# A helical minibinder against the Rieske domain of choline monooxygenase

A tryptophan on a β-strand is the most distinctive residue of this site on the Rieske domain of chloroplastic choline monooxygenase from Arabidopsis thaliana. A glycine–proline loop follows it, and a 67-residue minibinder lays two helices across this surface. All structures and outcomes here are computed predictions, not measurements, and real binding may differ.

Target sequence: WQAVGYSDQIKESRDFFTGRLGDVDFVVCRDENGKIHAFHNVCSHHASILASGNGRKSCFVCLYHGWTYSLSGSLVKATRMSGIQNFSLSEMGLKPLRVAVWGPFVLL

Starting binder: GGEEVREILEFFMDVFMSFMRKGRRTLKESARKSGEAYRRVERMFRRMYREMMRQFMKDLREILRRQ

This is the structural model for those sequences.
Amino acid sequence: WQAVGYSDQIKESRDFFTGRLGDVDFVVCRDENGKIHAFHNVCSHHASILASGNGRKSCFVCLYHGWTYSLSGSLVKATRMSGIQNFSLSEMGLKPLRVAVWGPFVLL
Amino acid sequence: GGEEVREILEFFMDVFMSFMRKGRRTLKESARKSGEAYRRVERMFRRMYREMMRQFMKDLREILRRQ
Repeated sequence: WQAVGYSDQIKESRDFFTGRLGDVDFVVCRDENGKIHAFHNVCSHHASILASGNGRKSCFVCLYHGWTYSLSGSLVKATRMSGIQNFSLSEMGLKPLRVAVWGPFVLL
Repeated sequence: GGEEVREILEFFMDVFMSFMRKGRRTLKESARKSGEAYRRVERMFRRMYREMMRQFMKDLREILRRQ
């Protein structure tokens, strides 16, 4: 486990922050139910960086084609899927990372 | 037993040293701006220090209780 941020950065629902741990770009957020999640900060469509900075959002929107992810990591909107075979929204969510809060710290 | 205590001490020392390094750096930077900025940052780090120590002591007591 390594400390990557502070619990105050995800104090309320929809709060998020981003960063890098070694070679891994991550995003940490608190969802609408108050649960804390962490993901690889990579869109499943074109492997682009999904989110930047710190702030508050209701969902993460990839800038490339507008693929939209819930704060729990599920893909909830996909575009430009015409002609793609064997597509499943359930398989195209964000890749999770383990996350914990310890005292004032967020750990990955 | 003793393995759990060693593990929590190693974990705490890593987090503590990282926290102290960042704290010293941030306090230096705030002091260059103003005495007021320094005091605000100092209060924040003092609060976080207390929370960290409280959590560590809680964890340590729990491990010792199980023995």

## The Tyr6 edge and the Pro104 loop

The first step makes M44R and M48A on binder helix 2. Met44 has no steady target contact, while Met48 rests on the target's Tyr6 and Pro104. Together, the mutations shift predicted binding very favorably, and this variant becomes the current lead. Arg44 lies against Tyr6 and forms a salt bridge with target Asp8, Ala48 still meets Tyr6, and binder Ser18 gains a hydrogen bond to target Gln2. The charge pair is a plausible cause, but the smaller residue at 48 may also help.

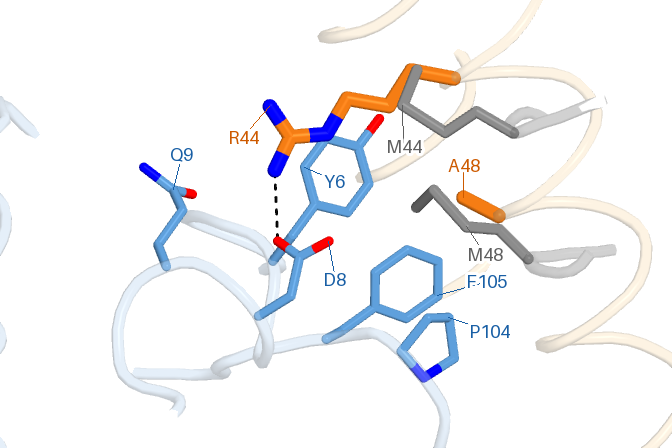
M44R and M48A near target Tyr6, Asp8 and Pro104, with old side chains gray, new ones orange and target residues blue. These views use one predicted model apiece and draw its polar contacts as dashes; the discussion ignores those that don't recur across predictions.

E51Y replaces a helix 2 glutamate that leans on target Pro104. It renders the binder less sticky in the model and is dropped. The tyrosine spreads over target Trp102, Gly103 and Pro104, but contacts shift elsewhere: binder Val15, for example, leaves target Phe105. The ring may gain its surface by disturbing how the helices sit.

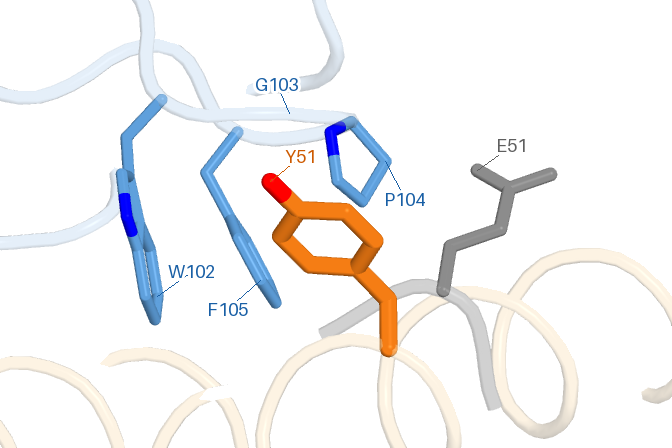
E51Y beside target Trp102, Gly103, Pro104 and Phe105.

R21E and R44I alter a helix 1 arginine that grazes target Gln2 and the arginine on target Tyr6 and Asp8. Predicted binding is worse than that of the current lead. Ile44 keeps the Tyr6 contact but cannot pair with Asp8, and Glu21 has no steady partner. The missing salt bridge is a likely cost, though the charge reversal could contribute.

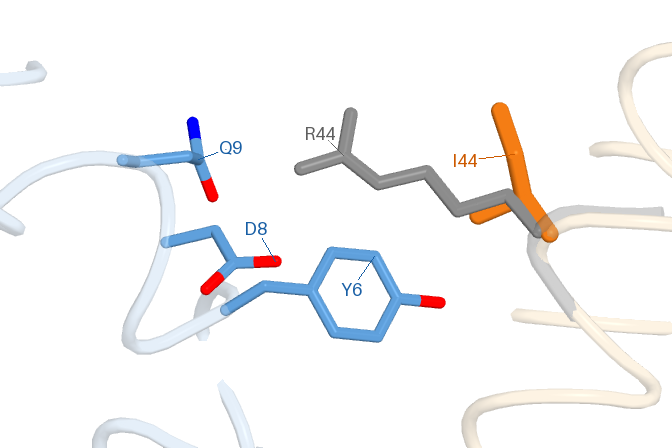
R44I beside target Tyr6, Asp8 and Gln9.

## The Trp102 patch and the N-terminal strand

V15M and S18H both fall on helix 1. Val15 nestles among target Trp102, Phe105 and Leu107, while Ser18 hydrogen-bonds to target Gln2 and the Ala3 backbone. The pair decreases predicted affinity and is set aside. Met15 loses Leu107, and His18 only brushes Ala3, without the serine's hydrogen bonds. Either replacement may be too large for its place.

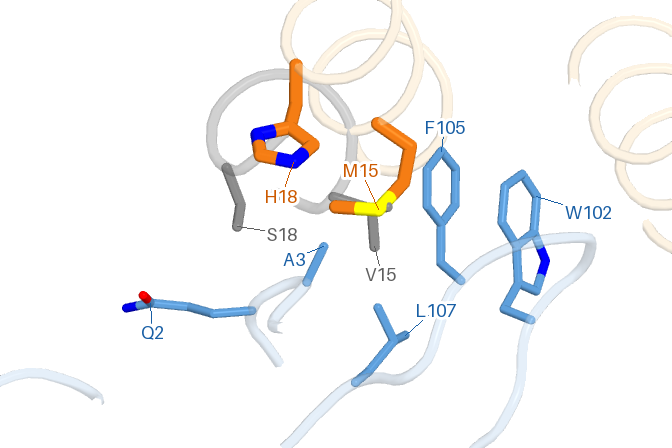
V15M and S18H with target Gln2, Ala3, Trp102, Phe105 and Leu107.

Next come D14L and M52V. Asp14 skims target Trp1, whereas Met52 sits among target Trp102, Pro104 and Phe105. Following these mutations, the complex shows severely impaired predicted binding. The binder can no longer be placed reliably, so there are no new contacts to read. A short, branched valine may fail to fill the methionine's space, but D14L is not excluded.

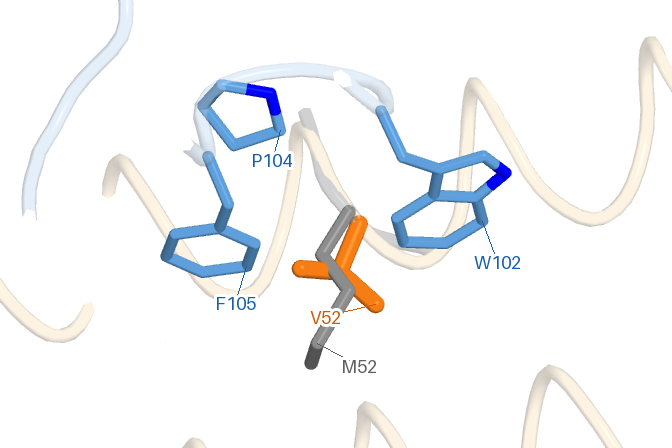
M52V among target Trp102, Pro104 and Phe105.

I8F changes a helix 1 isoleucine with no steady target contact. Placed in the current lead, it shifts computed binding favorably and is carried forward. Phe8 reaches target Trp102, and the longer aromatic side chain probably helps by covering more of the indole.

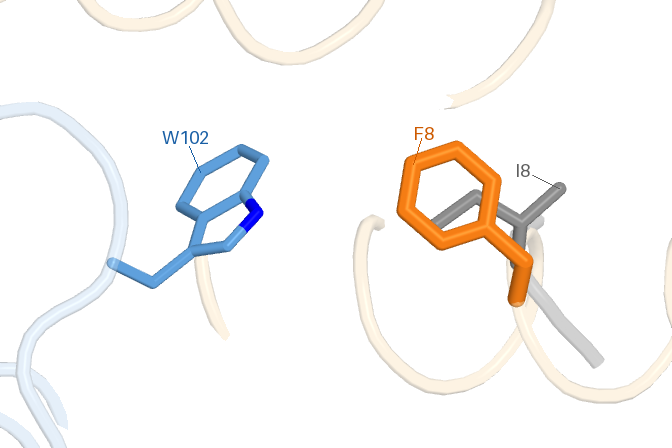
I8F beside target Trp102.

S18E, K22R and D59L arrive together. Ser18 bonds to target Gln2 and Ala3, Lys22 grazes target Ala3 and Val4, and Asp59 on helix 2 hydrogen-bonds to target Trp102. The set renders the modelled binder far less sticky, and the lead stands. No dependable pose emerges. Glutamate may crowd the strand, and leucine cannot accept a hydrogen bond from the indole, but the effects cannot be separated.

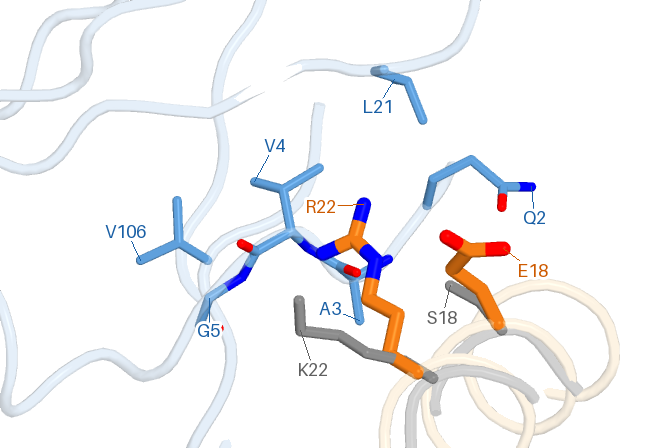
S18E and K22R, laid onto the earlier design's pose, near target Gln2, Ala3, Val4 and Gly5.

M52F alone replaces the methionine lying among target Trp102, Pro104 and Phe105. Predicted binding is far worse than that of the current lead, and the binder's placement becomes uncertain. Hydrophobicity alone seems insufficient here: a flexible methionine can probably thread between target rings where a rigid phenyl group cannot.

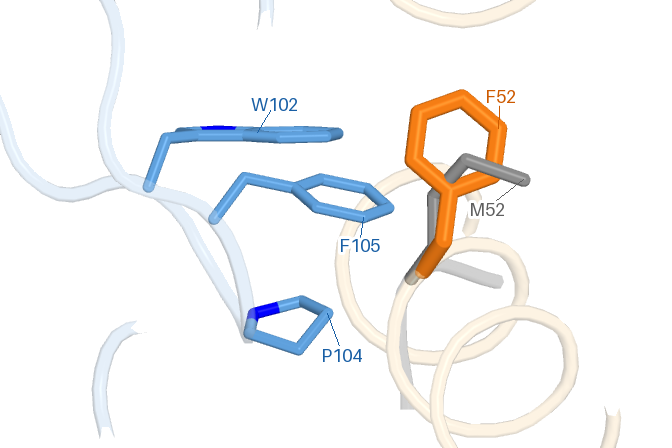
M52F with target Trp102, Pro104 and Phe105.

S18L, R21Y and F56R span both helices. In the current lead, Ser18 and Arg21 hydrogen-bond to target Gln2, Ser18 also holds the Ala3 backbone, and Phe56 touches target Trp102. The change sharply decreases expected affinity and leaves no trustworthy pose. Lost hydrogen bonds, added bulk by the strand or a new charge beside the indole could each be responsible.

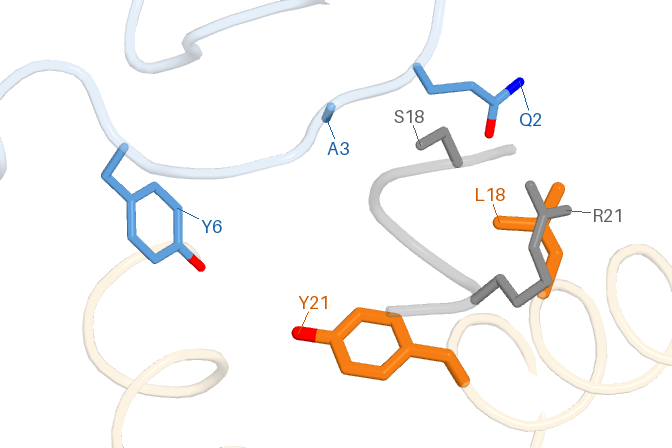
S18L and R21Y, laid onto the earlier design's pose, near target Gln2, Ala3 and Tyr6.

## The aromatic surface from Trp1 to Tyr6

The next step combines F11W, F45D and Q55S. Phe11 contacts target Trp1, Trp102 and Leu107, Phe45 brushes target Tyr6, and Gln55 lies over target Trp102 and Gly103. The modelled complex shows greatly impaired binding. Trp11 keeps the same partners and Asp45 hydrogen-bonds to Tyr6, but Ser55 loses Gly103. Binder Phe8 also leaves Trp102 and the Arg44 salt bridge breaks, suggesting a wider disturbance that the new hydrogen bond cannot repay.

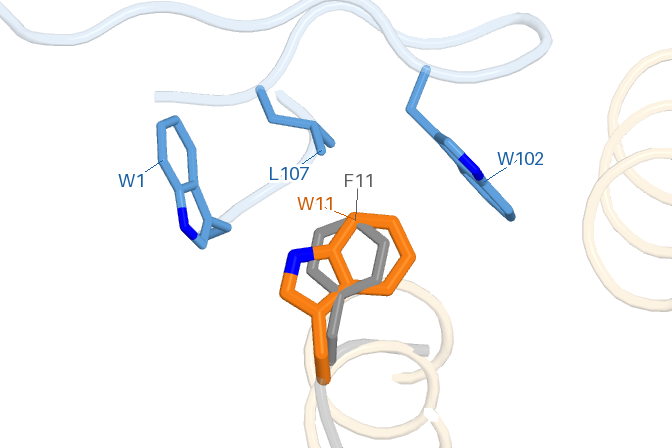
F11W among target Trp1, Trp102 and Leu107.

R44M and M52N replace the arginine on target Tyr6 and Asp8 and the methionine on target Trp102, Pro104 and Phe105. They shift predicted binding very unfavorably, and the binder finds no reliable position. Methionine cannot form the salt bridge, and asparagine brings a short polar group into a nonpolar hollow, so both may hurt.

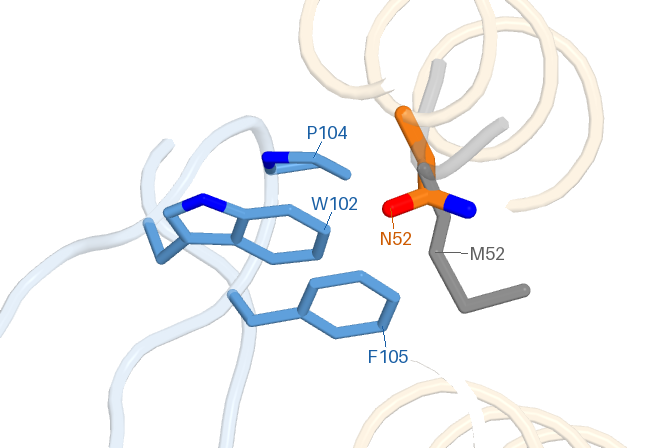
M52N with target Trp102, Pro104 and Phe105.

R44Y and Q55I change that same arginine and the glutamine over target Trp102 and Gly103. The binder comes out far less sticky in the prediction, with no pose firm enough to interpret. Losing the charge opposite Asp8 would fit the other Arg44 replacements, although each came with another mutation.

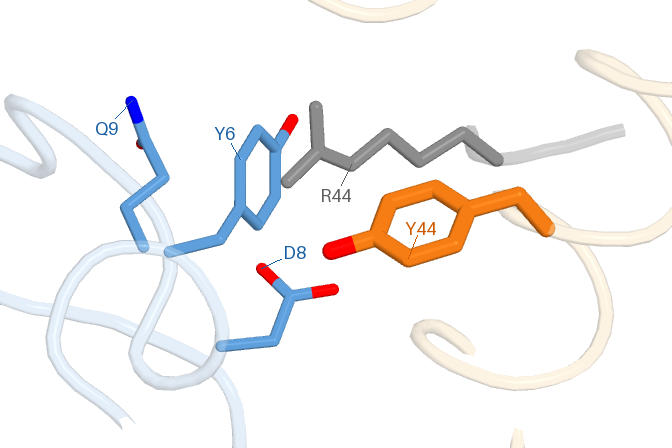
R44Y near target Tyr6, Asp8 and Gln9.

F19I removes a helix 1 ring that rests on target Phe105. Computed binding is worse than that of the current lead. Ile19 still meets Phe105 and adds target Ala3, but binder Phe8, Val15 and Arg21 lose their respective contacts with Trp102, Phe105 and Gln2. The ring may help set the angle of the whole helix.

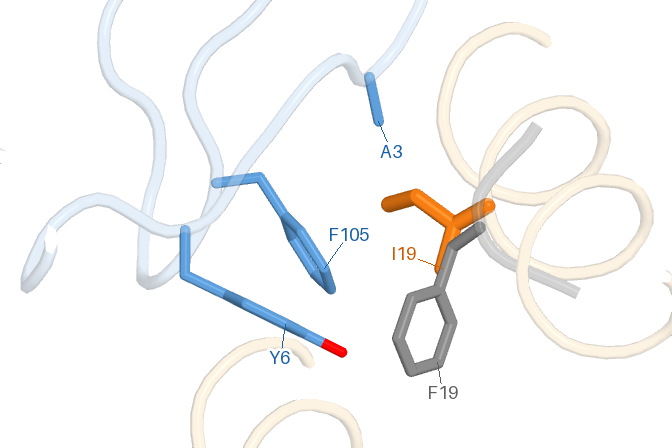
F19I beside target Ala3, Tyr6 and Phe105.

D14F and D59M replace the aspartate that skims target Trp1 and the one that hydrogen-bonds to target Trp102. They greatly decrease predicted affinity, and the pose is unresolved. Both aspartates have been swapped for hydrophobic residues before, with similar results, but never alone. The bond from Asp59 to the indole is the more obvious loss.

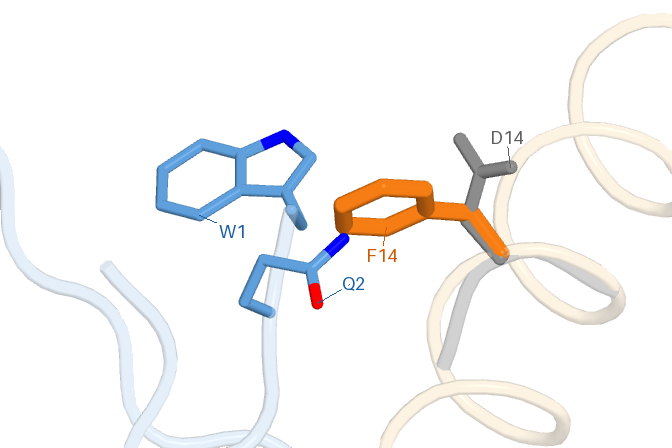
D14F, laid onto the earlier design's pose, near target Trp1 and Gln2.

## The Pro104 loop and the neighbouring strand

F19I now comes with A48I and F56W. Phe19 meets target Phe105, Ala48 fits against target Tyr6 and Pro104, and Phe56 touches target Trp102. The complex shows severely impaired predicted binding and has no credible pose. Since F19I alone costs less, extra bulk at 48, 56 or both probably adds to the damage.

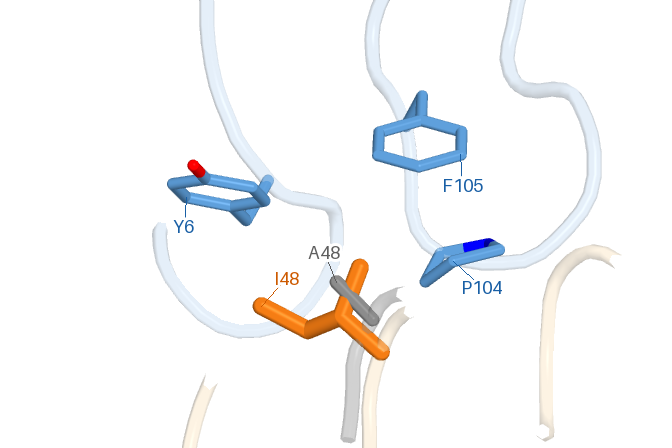
A48I among target Tyr6, Pro104 and Phe105.

F45A, E51W and Q55S all lie on helix 2, where Phe45 grazes target Tyr6, Glu51 meets Pro104, and Gln55 covers Trp102 and Gly103. They leave predicted binding about where it was, so the current lead stays. Trp51 spans target Trp102 through Phe105, Ala45 still grazes Tyr6, and Ser55 hardly reaches Trp102. Binder Phe8 and Phe12 both come off that tryptophan, so gains and losses may cancel.

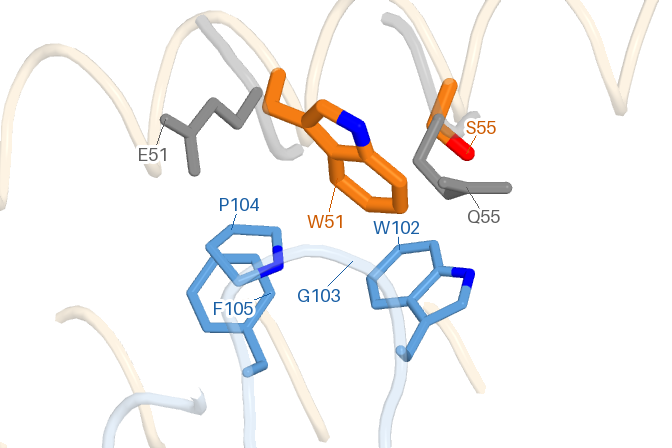
E51W and Q55S beside target Trp102, Gly103, Pro104 and Phe105.

K22M, T26Q and A31S lie along helix 1. Lys22 only brushes target Ala3 and Val4, and Thr26 and Ala31 have no steady target contact. These mutations render the modelled binder stickier and are kept. Met22 runs along the target strand from Ala3 to Tyr6, Gln26 grazes Tyr6, and Ser31 has no steady partner. Binder Ser18 settles against Ala3 but gives up its hydrogen bond to Gln2, and binder Phe56 leaves Trp102. The methionine's nonpolar contact is the likeliest benefit, though no variant isolates it.

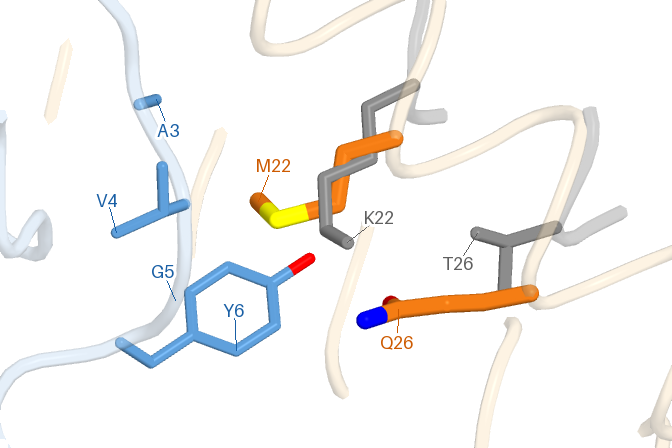
K22M and T26Q along target Ala3, Val4, Gly5 and Tyr6.

## The whole interface

The best design carries I8F, K22M, T26Q, A31S, M44R and M48A. It is predicted to bind far better than the start, with a confidently modelled interface.

Best design: GGEEVREFLEFFMDVFMSFMRMGRRQLKESSRKSGEAYRRVERRFRRAYREMMRQFMKDLREILRRQ

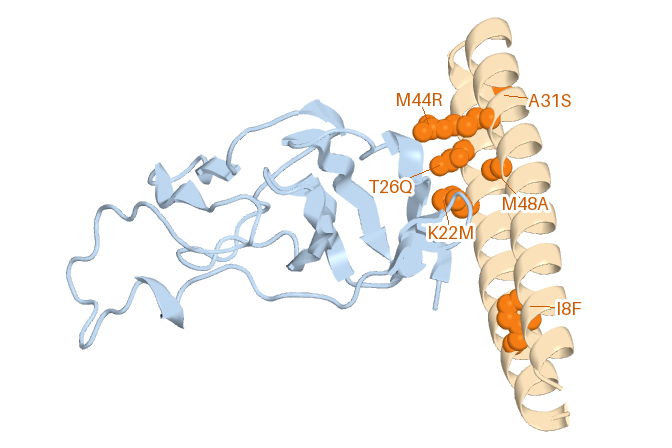
The final complex, with the target pale blue, the binder pale orange and side chains that differ from the start as orange spheres.

The predictions favor a nonpolar enclosure for target Trp102 and Phe105, built from binder Phe8, Phe11, Phe12, Val15, Phe19 and Met52. Single mutations give the clearest preferences: aromatic rings at 8 and 19, and flexible methionine over phenylalanine at 52. At the rim, binder Gln55 covers the loop and Asp59 hydrogen-bonds to the indole.

Along the target's N-terminal stretch, the evidence comes from combined mutations. It favors a small hydrogen-bonding residue at binder position 18, arginine at 21 facing Gln2, and a long nonpolar chain at 22. On helix 2 it favors arginine at 44 opposite Asp8 and a small residue at 48.

The changes to avoid, by these predictions, are enlarging binder position 18, replacing Met52, and removing the polar groups of Arg44 or Asp59. Large rings at 51 cover more target surface, but neither variant carrying one improves predicted binding.